# Minibinder replacements against a Halobacteriales NUDIX family hydrolase

Target, a NUDIX family hydrolase from Halobacteriales: MALGLPHRNDEIFVARLYDTDNDERFYRPIGGGIEFGEYSPAAIVREFDEELDISVKVGDYLGSIENVFSFAGTAGHEVIFIYEIEPTDDLWSVAQLEGHDDGDVTFTGEWKSLSEFDHEDDPLYPDGLLRLIREDTKHVVPRC

Starting binder: MSIKEEMKEYRDEMMEYLRKLAEENPDMSDEELAEEMVKYYDAGKAYFEENYDFSEEDEKAFLKYLVNGFFMLFYPRGADDEEVDEFLERLKQ

The predicted pose of the binder on its target:
């Protein structure tokens, strides 16, 4: 999986998503699965185009996060590559955008202050992302 | 279907064509591939002018869609606005 992280001042751009199985709102950067034969930056460019209908340039590599999870009763394990997104007017000039996920599901992409994620009411995924952003580290293994 | 949705489908078709063309012809230059994109643009413009009220703004959006598709296909990190503008200037004959 690869995620693109637009960052301005103390804010990051994230998707506001909803987990219908657990009736919970959560936040995550724009991105998705890396296709066979696809580089991680290319996956990020593709996902921004598919979900937000915007073109981006991928910037510096921030690092990676390991993610061990259970979804719909199926165990999963992934490595998530995180990259910065270079500034662009299409994204830096707005407070929010409407996005489209697979199956015509809509979501709101929005700029949120990093401090808003210090509270349990606004979960940011993947776990360890705040640590990756705030600390001088390139690889995170979160502890649940 | 909206004109914007049809433009995106047209771009996806062009991208699949150019992907195969590059795969089958590894010695084709970026300029030769860009010429094929321009042929797609000209044909698509004619189609949209015939089937829609195709404004100057729609034409600019359509060209941008195709150029962005070209960069997504051949430039793994994408392109910024300056790189797109330089590309558009080089397409002028």

All structures and outcomes described here were computed, and none was measured experimentally.

## K to P at position 8

Following K to P at binder position 8, predicted binding was far weaker. This lysine in helix 1 had only grazed target D49 and E50, yet the candidate had no reliable placement. Proline lacks a backbone NH and may have distorted the helix. The starting binder remained the running best.

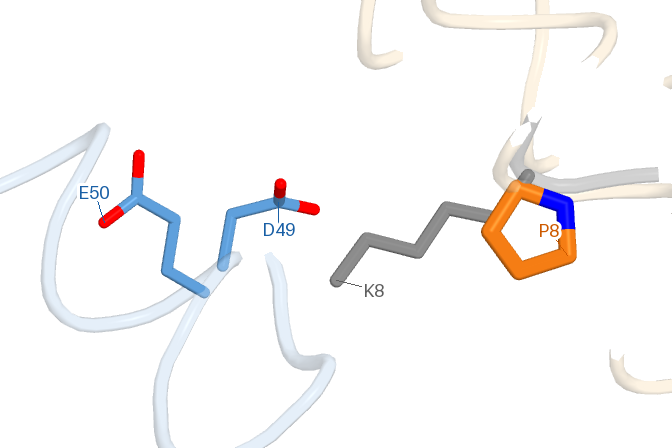
K to P at position 8, overlaid on the earlier pose, with the old side chain gray, the new one orange and target D49 and E50 blue. In every panel, a dashed line is a polar contact in that particular model; the discussion ignores those that don't recur across predictions.

## G to A at position 78

G to A at position 78 was predicted to impair binding severely. The loop glycine had lightly brushed target V45, V56 and K57, and with alanine the docking became uncertain. Even a methyl group may have crowded this spot or restricted the loop's backbone. Glycine stayed.

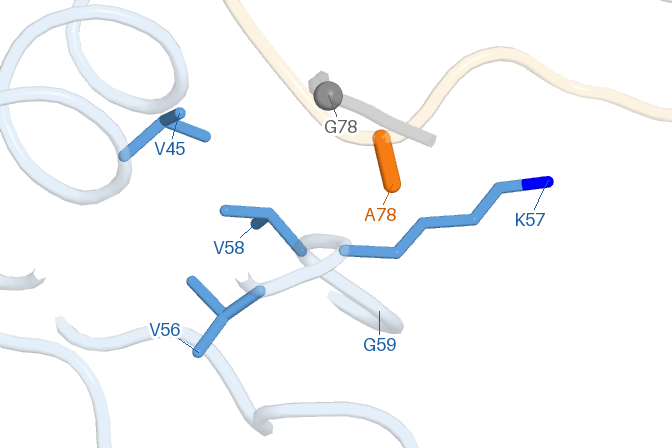
G to A at position 78, overlaid on the earlier pose near target V45, V56 and K57.

## N to H at position 68, E to A at position 83

The candidate with N to H at 68 and E to A at 83 looked like a much worse binder in the prediction. N68 in helix 3 had hydrogen-bonded to target S55, and E83 in helix 4 had formed a salt bridge with target K57. No dependable pose emerged. Histidine's different geometry or alanine's missing charge could have been responsible, and both were dropped.

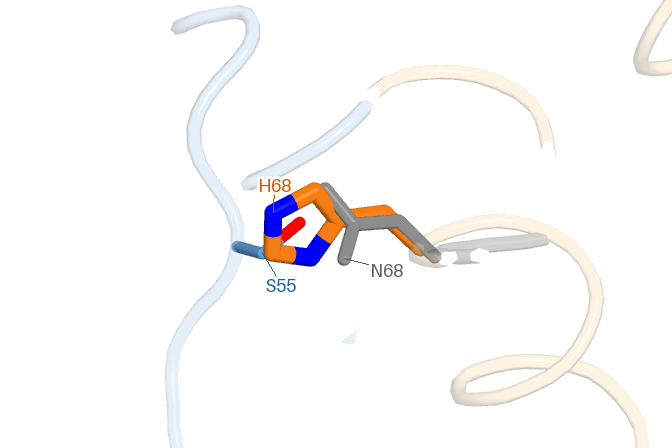
N to H at position 68, overlaid on the earlier pose beside target S55.

## R to Y at position 11, M to V at position 72

After R to Y at 11 and M to V at 72, modelled binding fell sharply. R11 in helix 1 had paired with the charge of target D49, while M72 in helix 3 lay against target V45 and D49. Tyrosine has no positive charge and valine has less reach, so either might explain the unsettled docking. Neither was kept.

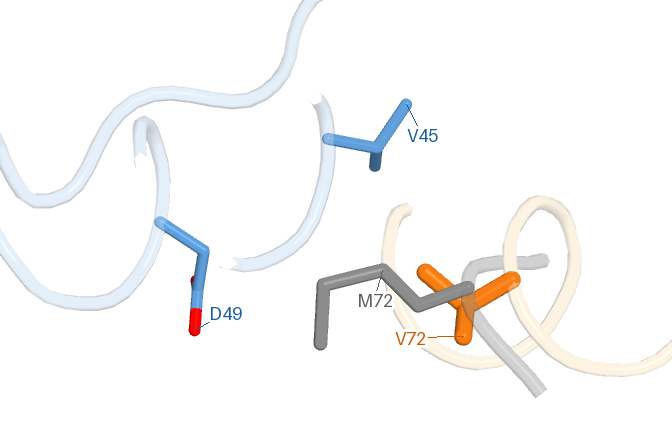
M to V at position 72, overlaid on the earlier pose near target V45 and D49.

## R to Y at position 77, A to S at position 79

R to Y at 77 with A to S at 79, both in the loop, was predicted to improve binding. Like arginine, tyrosine rested on target P41 and made a backbone hydrogen bond with V58. It lost the bond to target G59's backbone but added packing against V58, a nonpolar surface suited to a ring. Serine, like alanine, only skimmed target V56 and K57. Binder D81 also no longer sat near the like-charged target D89. Neither replacement could be credited alone, and together they made the new running best.

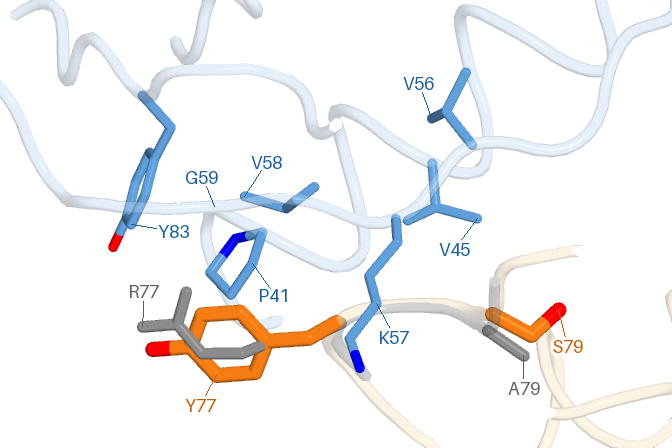
R to Y at position 77 and A to S at position 79, near target P41, V56, K57, V58 and G59.

## K to R at position 8

With K to R at 8, the candidate looked like a better binder in the prediction. Lysine had scarcely reached target D49, E50 and D53. Arginine formed salt bridges with D49 and D53 and hydrogen-bonded to D49's backbone, plausibly because its broad guanidinium group can serve several acceptors at once. Binder S79 gained a backbone hydrogen bond with target K57, although binder D80 stopped packing there. This became the running best.

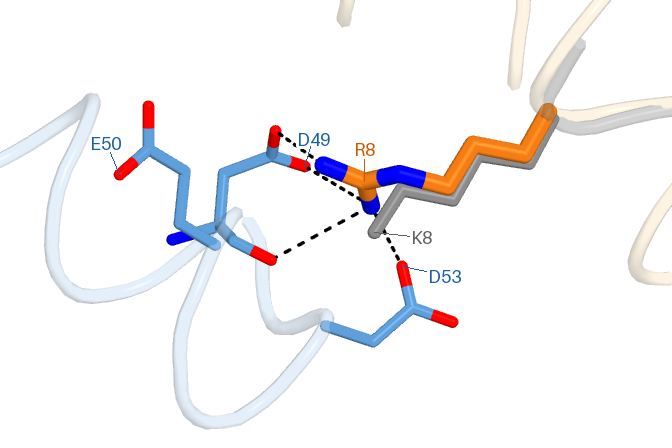
K to R at position 8, facing target D49, E50 and D53.

## R to K at position 8, S to V at position 79

Following R to K at 8 and S to V at 79, predicted binding was much weaker. Lysine held no lasting contact, and valine lost serine's backbone hydrogen bonds with target V56 and K57. Binder Y65 also lost its hydrogen bond to target D53, and N68 its packing on target S55. Branched valine may have shifted the loop, adding to the cost of losing arginine. The running best stood.

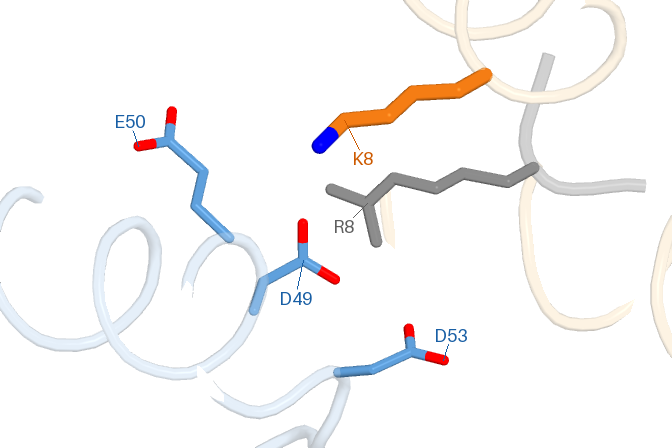
R to K at position 8, near target D49, E50 and D53.

## R to Q at position 8, D to W at position 80

R to Q at 8 with D to W at 80 was expected to harm binding greatly, and the candidate could not be placed with confidence. Neutral glutamine could not reproduce arginine's salt bridges. Tryptophan removed a charge lying near the like-charged target E86, but added considerable bulk to the loop. Their separate effects were unknown, and both were discarded.

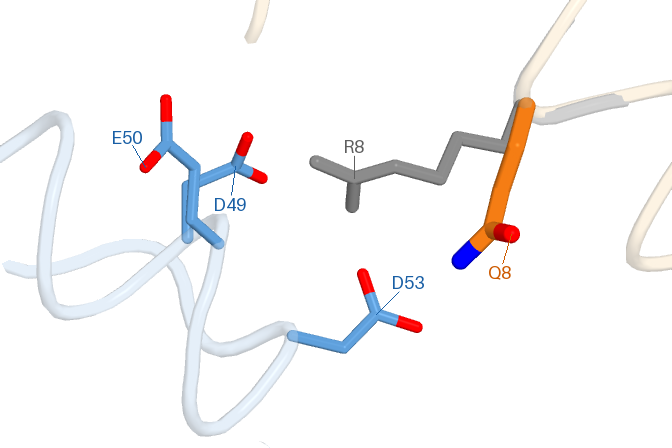
R to Q at position 8, overlaid on the earlier pose near target D49, E50 and D53.

## R to Y at position 8, S to Y at position 79

The candidate with R to Y at 8 and S to Y at 79 looked far worse in the model, with no trustworthy pose. Position 8 lost the charge that matched target D49 and D53, and a large ring may not have fitted where serine's backbone met target V56 and K57. Neither was retained.

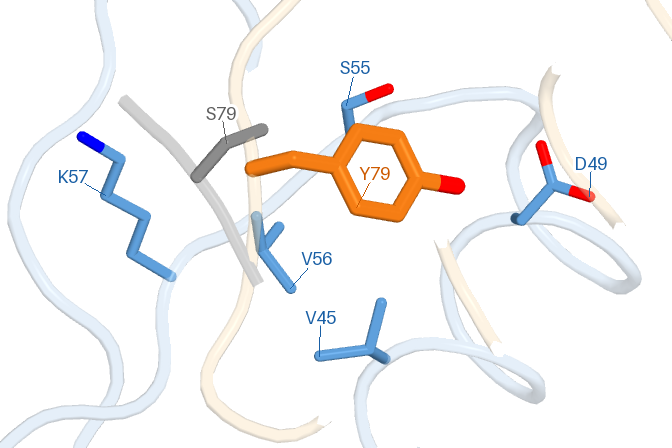
S to Y at position 79, near target S55, V56 and K57.

## R to H at position 11, Y to D at position 65

After R to H at 11 and Y to D at 65, computed binding dropped steeply and the placement became unreliable. Shorter, mostly neutral histidine was a doubtful substitute in the salt bridge with target D49. Y65 in helix 3 had hydrogen-bonded to target D53, which aspartate might instead repel. The pair was set aside.

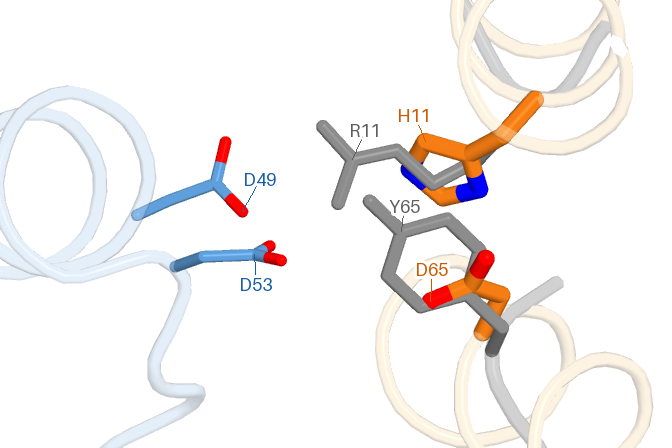
R to H at position 11 and Y to D at position 65, overlaid on the earlier pose near target D49 and D53.

## R to M at position 8, E to D at position 83

R to M at 8 with E to D at 83 was predicted to weaken binding drastically, leaving no convincing pose. Methionine offered no charge to target D49 and D53. Aspartate kept the charge that had paired with target K57, on a shorter side chain. This candidate alone could not separate their effects, and the running best was unchanged.

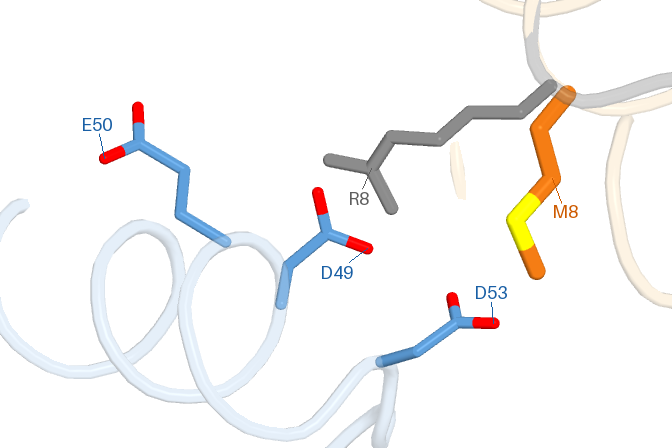
R to M at position 8, overlaid on the earlier pose near target D49, E50 and D53.

## Y to D at position 77, D to Y at position 80

With Y to D at 77 and D to Y at 80, the candidate looked like a far poorer binder in the prediction, and its docking was uncertain. Y77 had packed against target P41, K57 and V58, where a short acid would cover little nonpolar surface. Added bulk at 80 may also have contributed. Neither was carried forward.

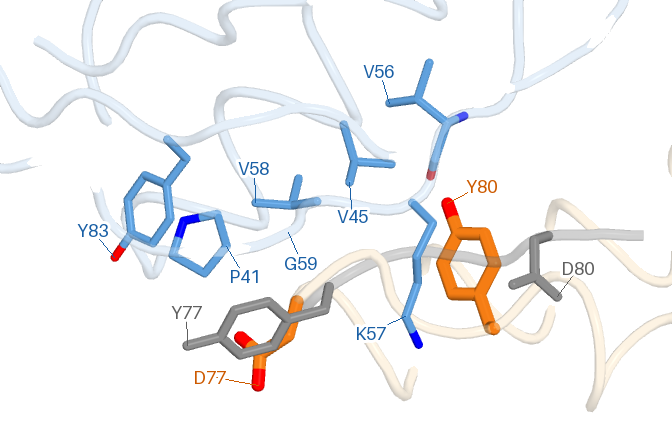
Y to D at position 77 and D to Y at position 80, overlaid on the earlier pose near target P41, K57 and V58.

## Y to M at position 77

Following Y to M at 77, predicted binding was weaker. Methionine preserved the packing on target P41 and V58 and the backbone bond with V58. It no longer lay against target K57, though binder D80 now did. A flat, rigid ring may have fitted this surface better than a flexible chain, and tyrosine stayed.

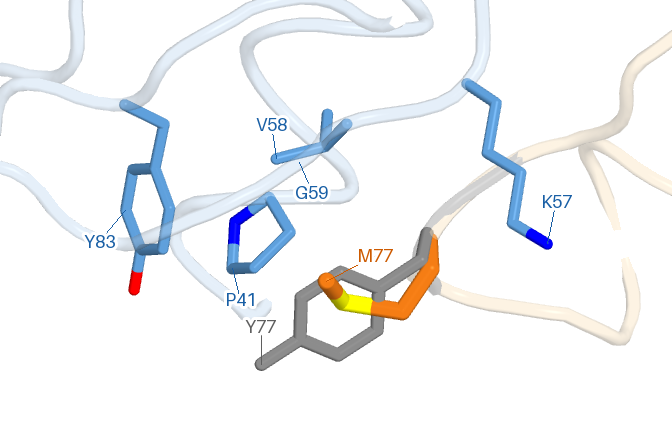
Y to M at position 77, near target P41, K57 and V58.

## E to D at position 83

E to D at 83 was predicted to improve binding. Aspartate kept the salt bridge with target K57 but gave up glutamate's packing there. Binder D80 now packed on K57 and was no longer close to target E86, so the shorter acid may have let the loop settle with less repulsion. This became the running best, and pointed to methionine at 8 as the cause of the earlier loss with this same aspartate.

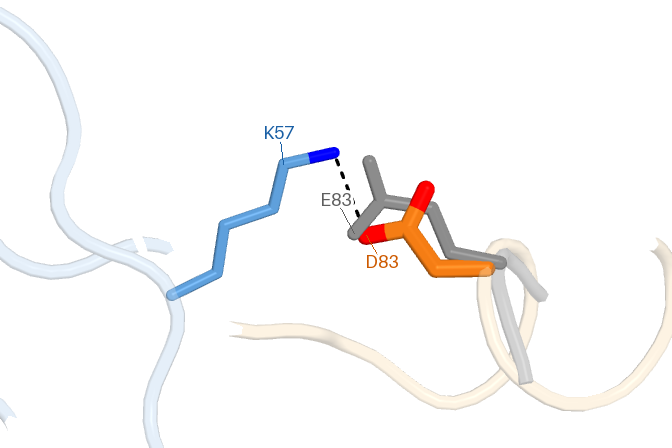
E to D at position 83, beside target K57.

## P to H at position 76

The candidate with P to H at 76 looked much worse in the model and had no secure pose. The loop proline had rested on target Y39 and made a backbone hydrogen bond with A42. Its rigid ring may have held the loop in shape for both. Proline was retained.

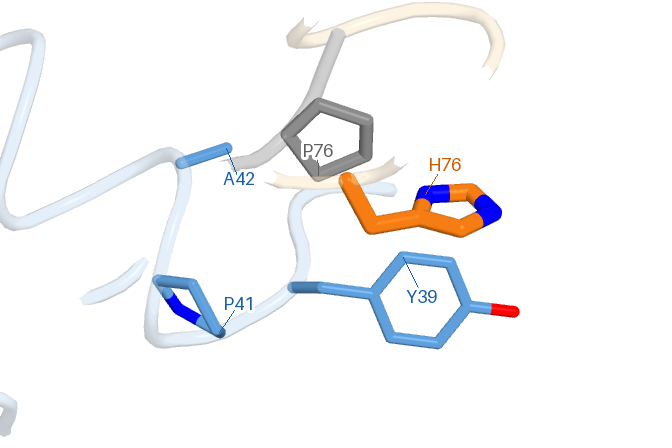
P to H at position 76, overlaid on the earlier pose near target Y39, P41 and A42.

## S to V at position 79, D to E at position 83

After S to V at 79 and D to E at 83, predicted binding was far weaker. Glutamate still paired with target K57, but binder D80 again approached target E86. Valine lost the backbone bond with target V56, and binder Y65 lost its bond to target D53. Both bonds had also vanished in the earlier V79 candidate, casting suspicion on valine. Neither replacement was kept.

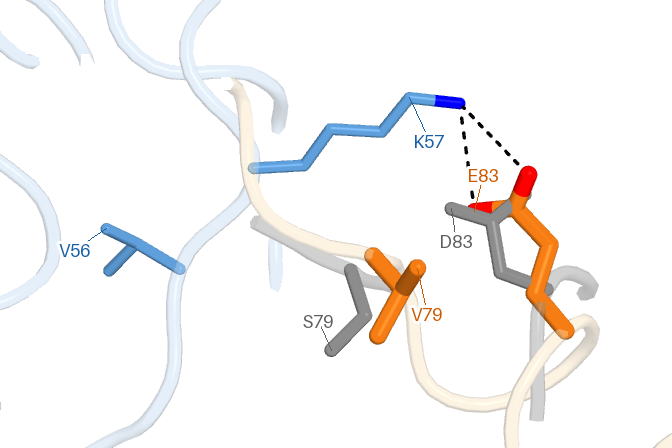
S to V at position 79 and D to E at position 83, near target V56 and K57.

## The overall best design

The best design carried K to R at 8, R to Y at 77, A to S at 79 and E to D at 83. It was predicted to bind far better than the starting binder, with a confidently modelled interface.

Its sequence: MSIKEEMREYRDEMMEYLRKLAEENPDMSDEELAEEMVKYYDAGKAYFEENYDFSEEDEKAFLKYLVNGFFMLFYPYGSDDEDVDEFLERLKQ

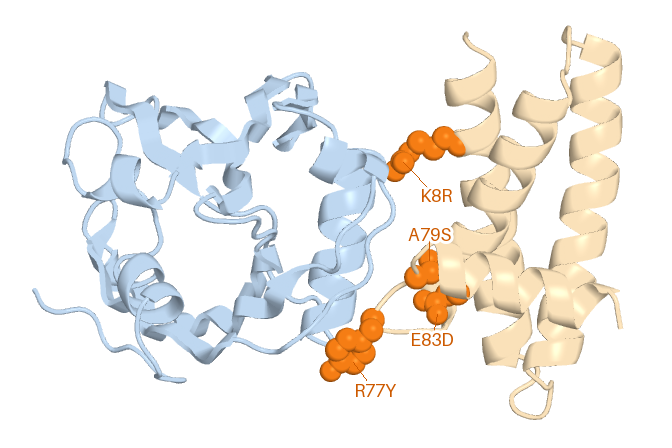
The final complex, with the target pale blue, the binder pale orange and side chains that differ from the start as orange spheres.

## What the target wanted from a binder

The predictions favored positive charge facing target D49 and D53, with arginine at binder position 8 outperforming lysine. R11, Y65, N68 and M72 completed the contacts with target V45, D49, D53 and S55, although each was only replaced as part of a pair.

In the binder loop, the predictions favored proline at 76 against target Y39, glycine at 78, and an aromatic ring at 77 over target P41 and V58. The best design also had a small serine at 79, backbone-bonded to target V56, and short acids at 80 and 83 paired with target K57.

The predictions argued against proline at 8, alanine at 78 and histidine at 76. Less certainly, because these came in pairs, they disfavored neutral residues at 8 or 11, acids at 65 or 77, branching or bulk at 79, and large rings at 80.